Interviewer: The target is a DUF4440 domain-containing protein from Cyanobacteriota.

Target sequence: MNSEIEAQIRECEARLYAAMSASEVSELDALIADDLLFAGPTGELATKAMDLDLHRTGGTQFHEFVPKELEIQVWSENFVLASARIFLSGIYLGNAFAGDYRYMRVWRKGKSGWQIAGGSVTAIV

Starting binder: MSEERRRLVEEKARSFRRFLDEFIRRNGDELLKLFGISDERLERRVEAFKRKIERALRAGNEKVLGMNDEELQNLIAAYFAFMI

Co-folded model of the target and the binder:
């Protein structure tokens, strides 16, 4: 039961990484909840629309996308916490960037499947 | 040895501050619009980031001390990058 849910979330994370890497907006739209509450590296809150717009316009582009760690805690059949460490490099608002990041993500199961409903990202120095 | 490391820390801190100021000069208005935040809020976040990196340098963080100019510039951009 927990192992099945964990496997589903590992697949969701893999789908997310592929969609982010390719800027597949329709797939990101499916994986991110409309009511997302997410904190960026500077502590600012951001919306699903902002993330999708960055991908759509090329404001975010990835060159390297290297998953390092993924820890999963199944809280219930409908809520899972994931902690992911990912090295990322690319272009952000026309600026080259490269960073090692810790994501904390809350996956919530809805009628159409699992979606990211909350989280934060920290740059690791 | 200790004097040499102290000089490296100060040199790296100066480069970091210069690159960060340059990054904010070029990108600050876009960041304000993107996140819908005030000048004062952005300034506080820039200052918090300055303190974080300067503390790491003074603590002898070898990863940051070993960065070249391009890597420092990439780190600065990474701190402000928004990605879900």
């Amino acid at each position: 039961m927990n192992s099945e849910i964990e496997a589903q979330i590992r697949e969701c994370e893999a789908r997310l990484y592929a969609a982010m890497s390719a800027s597949e907006v329709s797939e990101l739209d499916a994986l991110i909840a409309d009511d997302l509450l997410f904190a960026g590296p500077t502590g600012e809150l951001a919306t699903k629309a902002m993330d999708l717009d960055l991908h759509r316009t090329g404001g975010t582009q990835f060159h390297e996308f290297v998953p390092k760690e993924l820890e999963i805690q199944v809280w219930s059949e409908n809520f899972v916490l994931a902690s992911a460490r990912i090295f990322l490099s690319g272009i952000y608002l026309g600026n080259a960037f490269a960073g090692d990041y810790r994501y904390m993500r809350v996956w919530r199961k809805g009628k159409s499947g699992w979606q990211i409903a909350g989280g934060s990202v920290t740059a690791i120095v | 040895m200790s004097e040499e490391r102290r000089r490296l820390v100060e040199e790296k801190a100066r480069s970091f501050r210069r690159f960060l100021d340059e990054f904010i000069r070029r990108n600050g208005d876009e960041l304000l619009k993107l996140f819908g935040i005030s000048d004062e809020r952005l300034e506080r976040r820039v200052e918090a980031f300055k303190r974080k990196i300067e503390r790491a340098l003074r603590a002898g963080n070898e990863k940051v001390l070993g960065m070249n100019d391009e890597e420092l510039q990439n780190l600065i951009a990474a701190y402000f990058a928004f990605m879900i």

Designer: Every structure and effect here comes from a model's prediction of the interface, with nothing measured in a lab.

Interviewer: Take V64M/N74W/F82Y. Binder V64 grazes target V125, N74 lies along target A96, F97 and A98, and F82 contacts target F38, G40, A46, D51 and Y92.

Designer: This variant is predicted to be deleterious. W74 loses a backbone hydrogen bond to target A98, and Y82 trades target F38 for L54. Either could contribute.

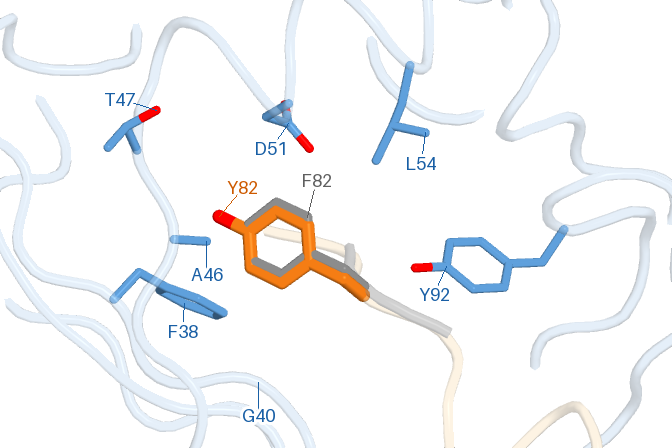
F82Y near target F38, D51 and L54, with the old side chain gray, the new orange and target residues blue. Here and below, any dashes link polar atoms that lie close in one sampled model; only those that persist from model to model count as bonds in the text.

Interviewer: What about N74K/I84V, again from the start? The binder's terminal I84 sits against target I32, L36, F38 and D51.

Designer: The pair is predicted to be beneficial and becomes the incumbent. Both positions keep their partners, including backbone bonds from residue 84 to target D51 and R105, so the contacts don't explain the gain.

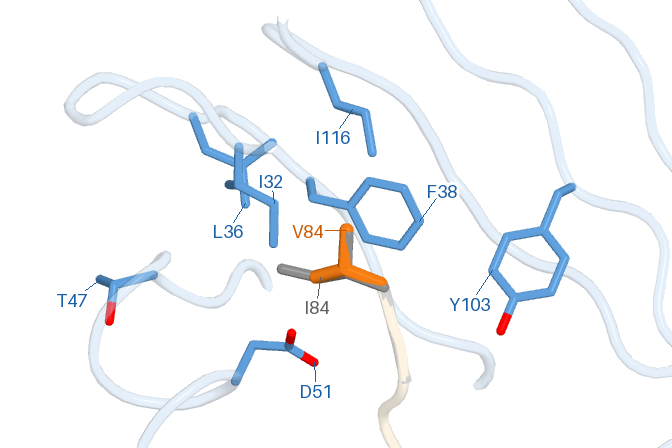
I84V beside target I32, L36 and F38.

Interviewer: And K74G/F82W? K74 follows target A96 to A98, while F82 touches target F38, G40, A46, M50 and D51.

Designer: The prediction is strongly deleterious. Glycine keeps the backbone bond but loses the packing, and W82 retains only target A46 and M50. Tryptophan may be too bulky there.

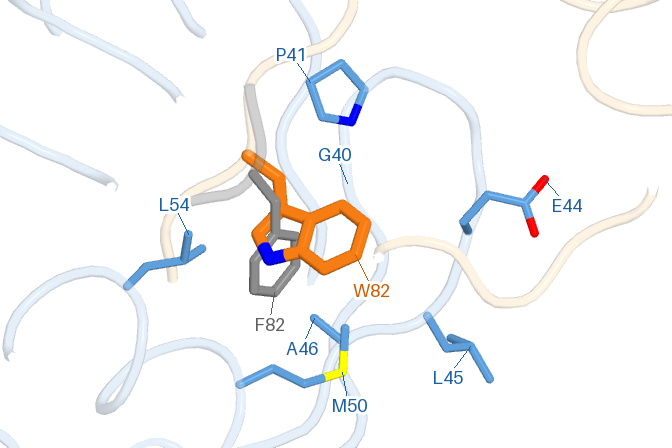
F82W near target G40, A46 and M50.

Interviewer: In F35L/M83A, binder F35 starts against target E44 and M50, and M83 against target T60, F62, L88, F97 and Y101.

Designer: That is predicted to be beneficial, and both substitutions carry forward. L35 keeps target E44, while A83 keeps target F62 and a backbone bond to Y103. A smaller residue 83 may let the binder's tail settle better, though its effect isn't isolated.

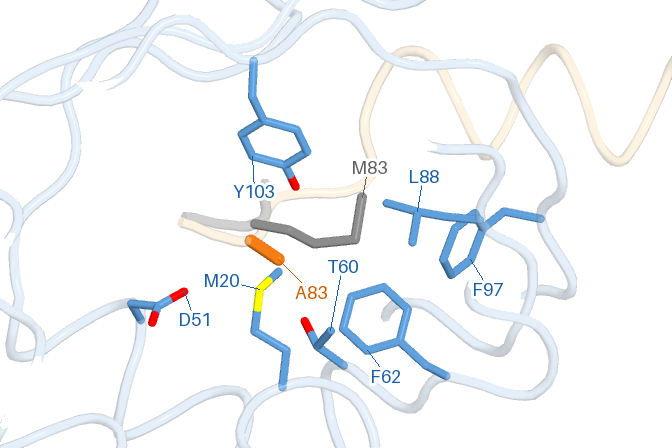
M83A among target F62, L88 and Y103.

Interviewer: How does N61L/A83Y fare? Loop residue N61 brushes target V125, and A83 rests on target F62.

Designer: It is predicted to be strongly deleterious. L61 stays peripheral. Y83 reaches target L88, F97 and Y101 but loses the backbone bond to Y103, suggesting that the ring displaces the tail.

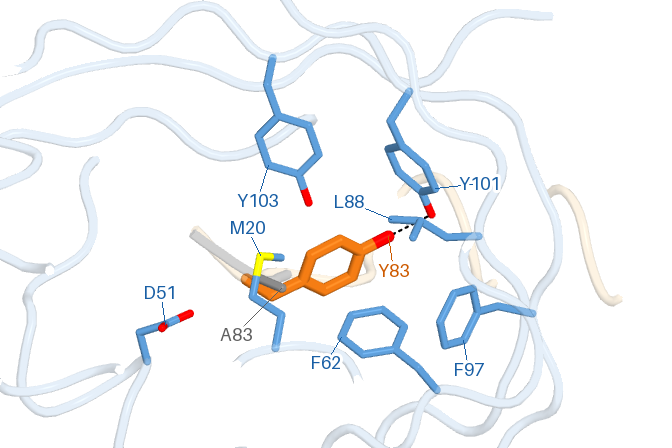
A83Y among target F62, Y101 and Y103.

Interviewer: F23V/L31K changes the first helix, where F23 meets target N95 and L31 meets target L93.

Designer: A large deleterious effect is predicted. K31 still touches target L93, but V23 hardly reaches N95, and binder N27 loses its hydrogen bond there. The helix probably sits less snugly on that target loop.

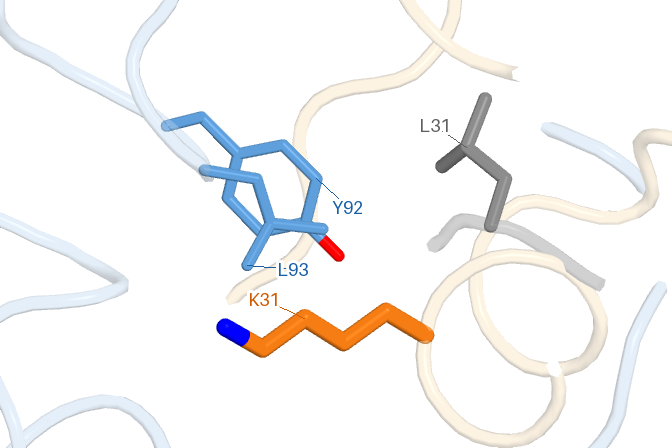
L31K beside target Y92 and L93.

Interviewer: What of V64L/K74T? V64 skims target V125, and K74 spans target A96 to A98.

Designer: Strongly deleterious, by the prediction. L64 gains packing against target V125, but T74 loses target A98, backbone bond included. Threonine's branching near the backbone may suit this helix poorly.

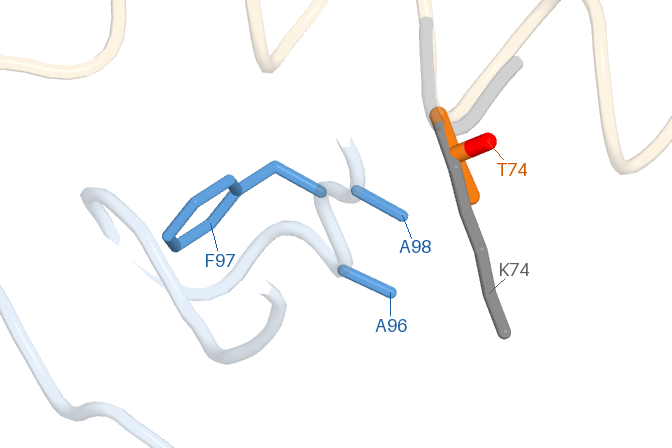
K74T alongside target A96, F97 and A98.

Interviewer: Consider Q73K/A81M/F82I. Q73 grazes target A96, A81 touches target Y92 and F97, and F82 covers a patch including target F38, M50 and L54.

Designer: The trio is predicted to be beneficial and gives the new incumbent. K73 remains marginal, M81 adds target Y101, and I82 keeps just target G40 and A46. Binder N61 also gains a hydrogen bond to target V125's backbone. Flexible methionine may fit well among the aromatic rings, but no substitution can take sole credit.

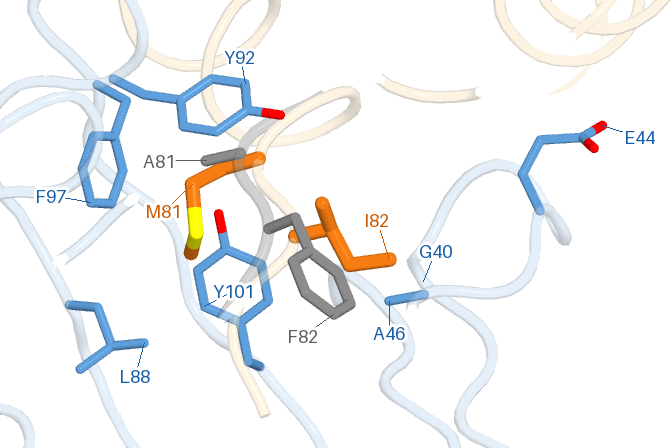
F82I and A81M near target G40, A46, Y92, F97 and Y101.

Interviewer: And K63A/K74S? K63 lightly touches target D100, I124 and V125, while K74 still bonds to target A98.

Designer: This one is predicted to be markedly deleterious. A63 has no stable contact, S74 keeps only target F97, and binder K52, I53 and N61 lose contacts at the target's C-terminus. Serine may be too short to replace lysine's packing.

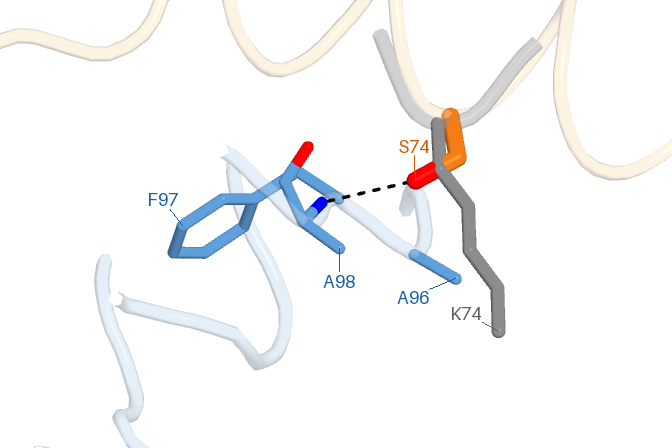
K74S alongside target A96, F97 and A98.

Interviewer: V64Y/A78M replaces V64, at the fringe of target V125, and A78, which touches target F97 and bonds through its backbone to Y101.

Designer: The predicted effect is deleterious. Y64 hydrogen-bonds to target V125, and M78 adds packing on target A98, G99, Y101 and A123. Yet binder K52, I53 and N61 lose contacts with target A123 or V125, so the bulk may push these neighbours away.

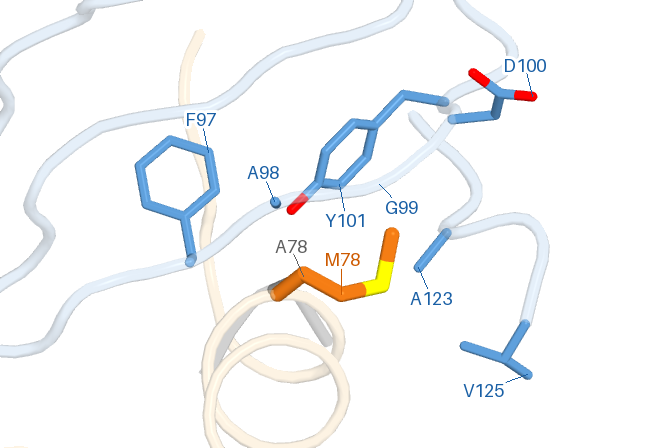
A78M near target F97, G99, Y101 and A123.

Interviewer: What happens with M81W/A83V? M81 lies against target Y92, F97 and Y101, and A83 against target F62.

Designer: Together they are predicted to be strongly deleterious. W81 adds target F62, L88 and a hydrogen bond to Y103, while V83 shifts to target T60. Binder K52 and K74 lose their hydrogen bonds, perhaps because a crowded tail moves the helices.

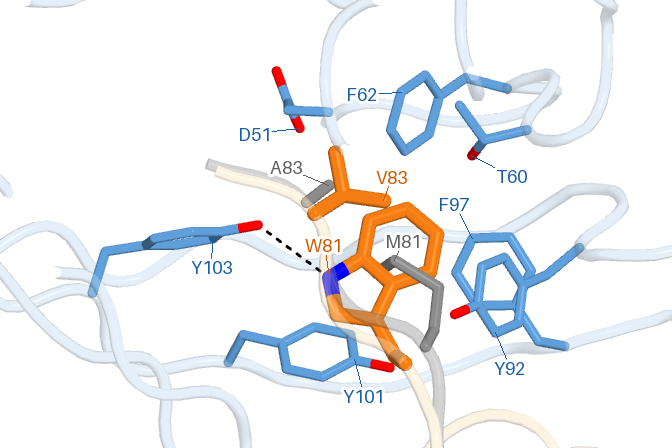
M81W and A83V among target T60, F62, Y92 and Y103.

Interviewer: Then F23Y/A78M/A83V, where the old residues rest on target N95, F97 and F62, respectively?

Designer: It is predicted to be deleterious. Y23 keeps its partner, and M78 and V83 touch more of the target, but hydrogen bonds from binder K52, N61 and K74 disappear. Enlarging the alanines may disturb the wider fit.

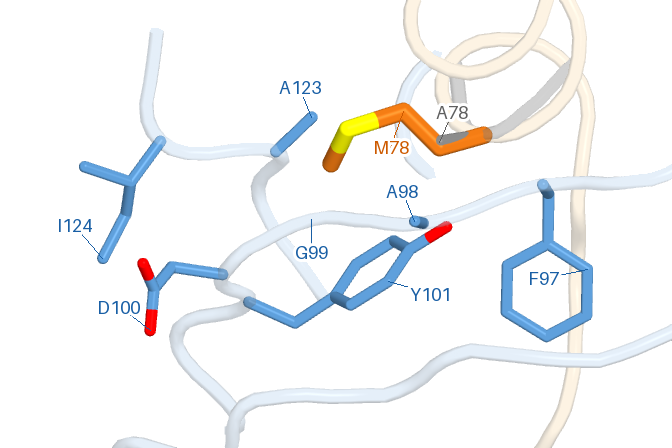
A78M beside target F97, A98, Y101 and A123.

Interviewer: In K52Y/Y79I/A83R, K52 starts bonded to target A123's backbone, Y79 on target P41 and T42, and A83 on target F62.

Designer: The model predicts a strongly deleterious change. Y52 loses that bond, I79 barely reaches its partners, and R83 adds target M20 but loses the backbone bond to Y103. A long, charged side chain probably suits this hydrophobic spot badly.

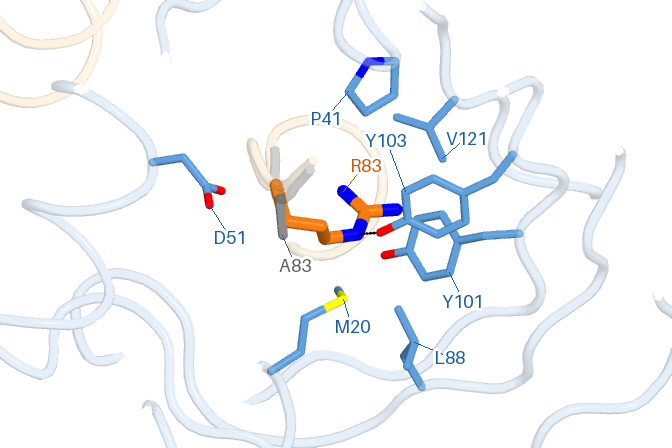
A83R near target M20, L88 and Y103.

Interviewer: How about L35K/V84W? L35 contacts target E44, and V84 nestles among target I32, L36, F38, D51 and I116.

Designer: That is predicted to be highly deleterious. K35 touches target E44 without forming a salt bridge. W84 loses target I116 and extends toward A46, T47 and K48, suggesting it outgrows the pocket.

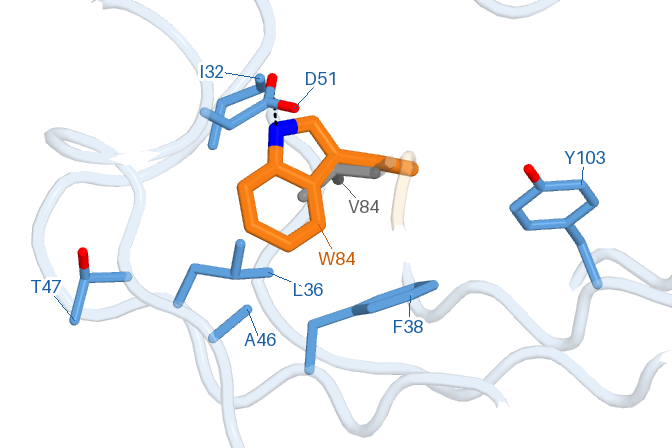
V84W among target I32, F38, A46 and T47.

Interviewer: F23D/F80K swaps out F23, on target N95, and F80, which touches target T42 and bonds through its backbone to Y92.

Designer: The variant is predicted to be strongly deleterious. The model cannot place the binder reliably, so contacts offer no explanation. Replacing hydrophobic rings with charges might disrupt the fold or the interface.

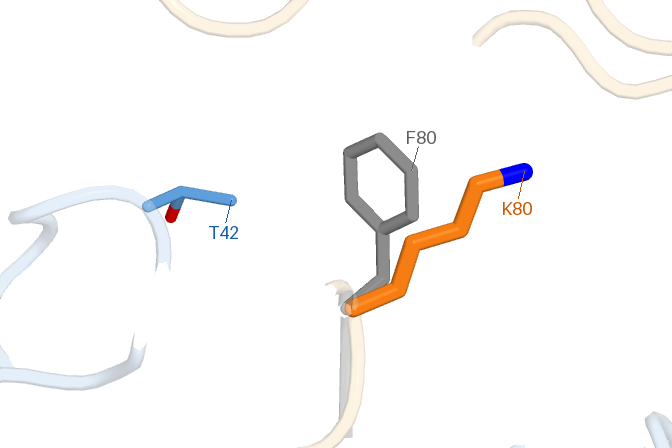
F80K with target T42.

Interviewer: And I53V/V84R? I53 leans on target V125, and V84 occupies the pocket that includes target I116.

Designer: A strongly deleterious result is predicted. V53 loses steady contact. R84 gains a salt bridge to target D51 and bonds to the backbone of A46 and T47, but leaves I116. Those polar contacts may not repay the cost of burying a charge.

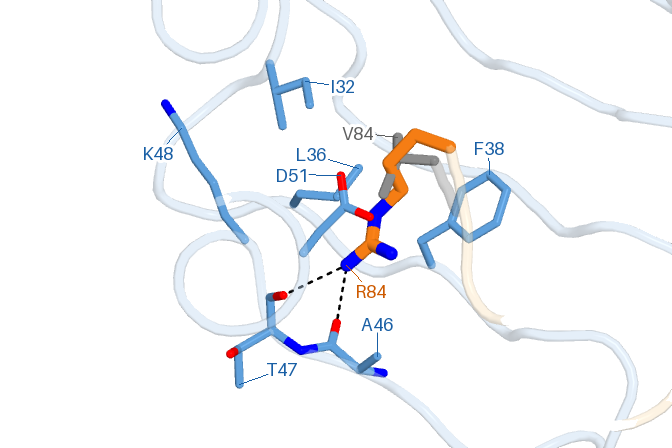
V84R near target A46, T47 and D51.

Interviewer: Which design comes out best?

Designer: The incumbent carrying F35L/Q73K/N74K/A81M/F82I/M83A/I84V, predicted to be far better than the start, with a confidently modelled interface.

Final binder: MSEERRRLVEEKARSFRRFLDEFIRRNGDELLKLLGISDERLERRVEAFKRKIERALRAGNEKVLGMNDEELKKLIAAYFMIAV

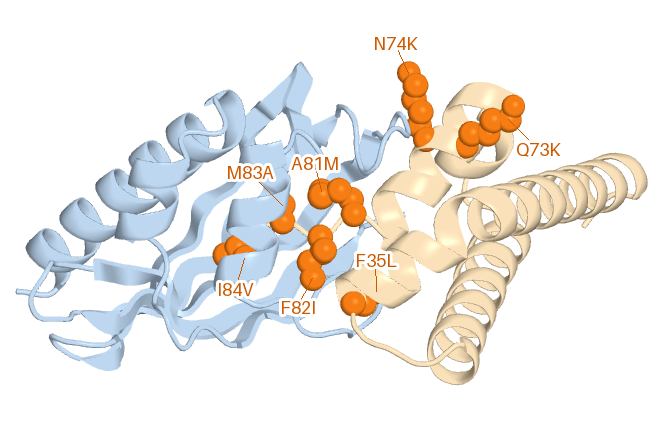
The final complex, with the target pale blue, the binder pale orange and side chains that differ from the start as orange spheres.

Interviewer: What does this target want from a binder?

Designer: Substitutions always come in groups here, so individual preferences are inferences. The predictions favor a tail of modest hydrophobic residues: methionine at 81 against target Y92, F97 and Y101, isoleucine at 82, alanine at 83, and valine at 84 beside target I32, L36, F38 and I116. The tail's backbone bonds to target Y103, D51 and R105.

They also favor lysine at binder 74, packed along target A96 to A98 with its backbone bond intact, alanine at 78, and phenylalanines at 23 and 80, with binder K52, I53 and N61 holding the target's C-terminus. They disfavor short residues at 74, tryptophan, tyrosine or arginine at the tail positions tried, and bulk that adds contacts at the expense of existing hydrogen bonds.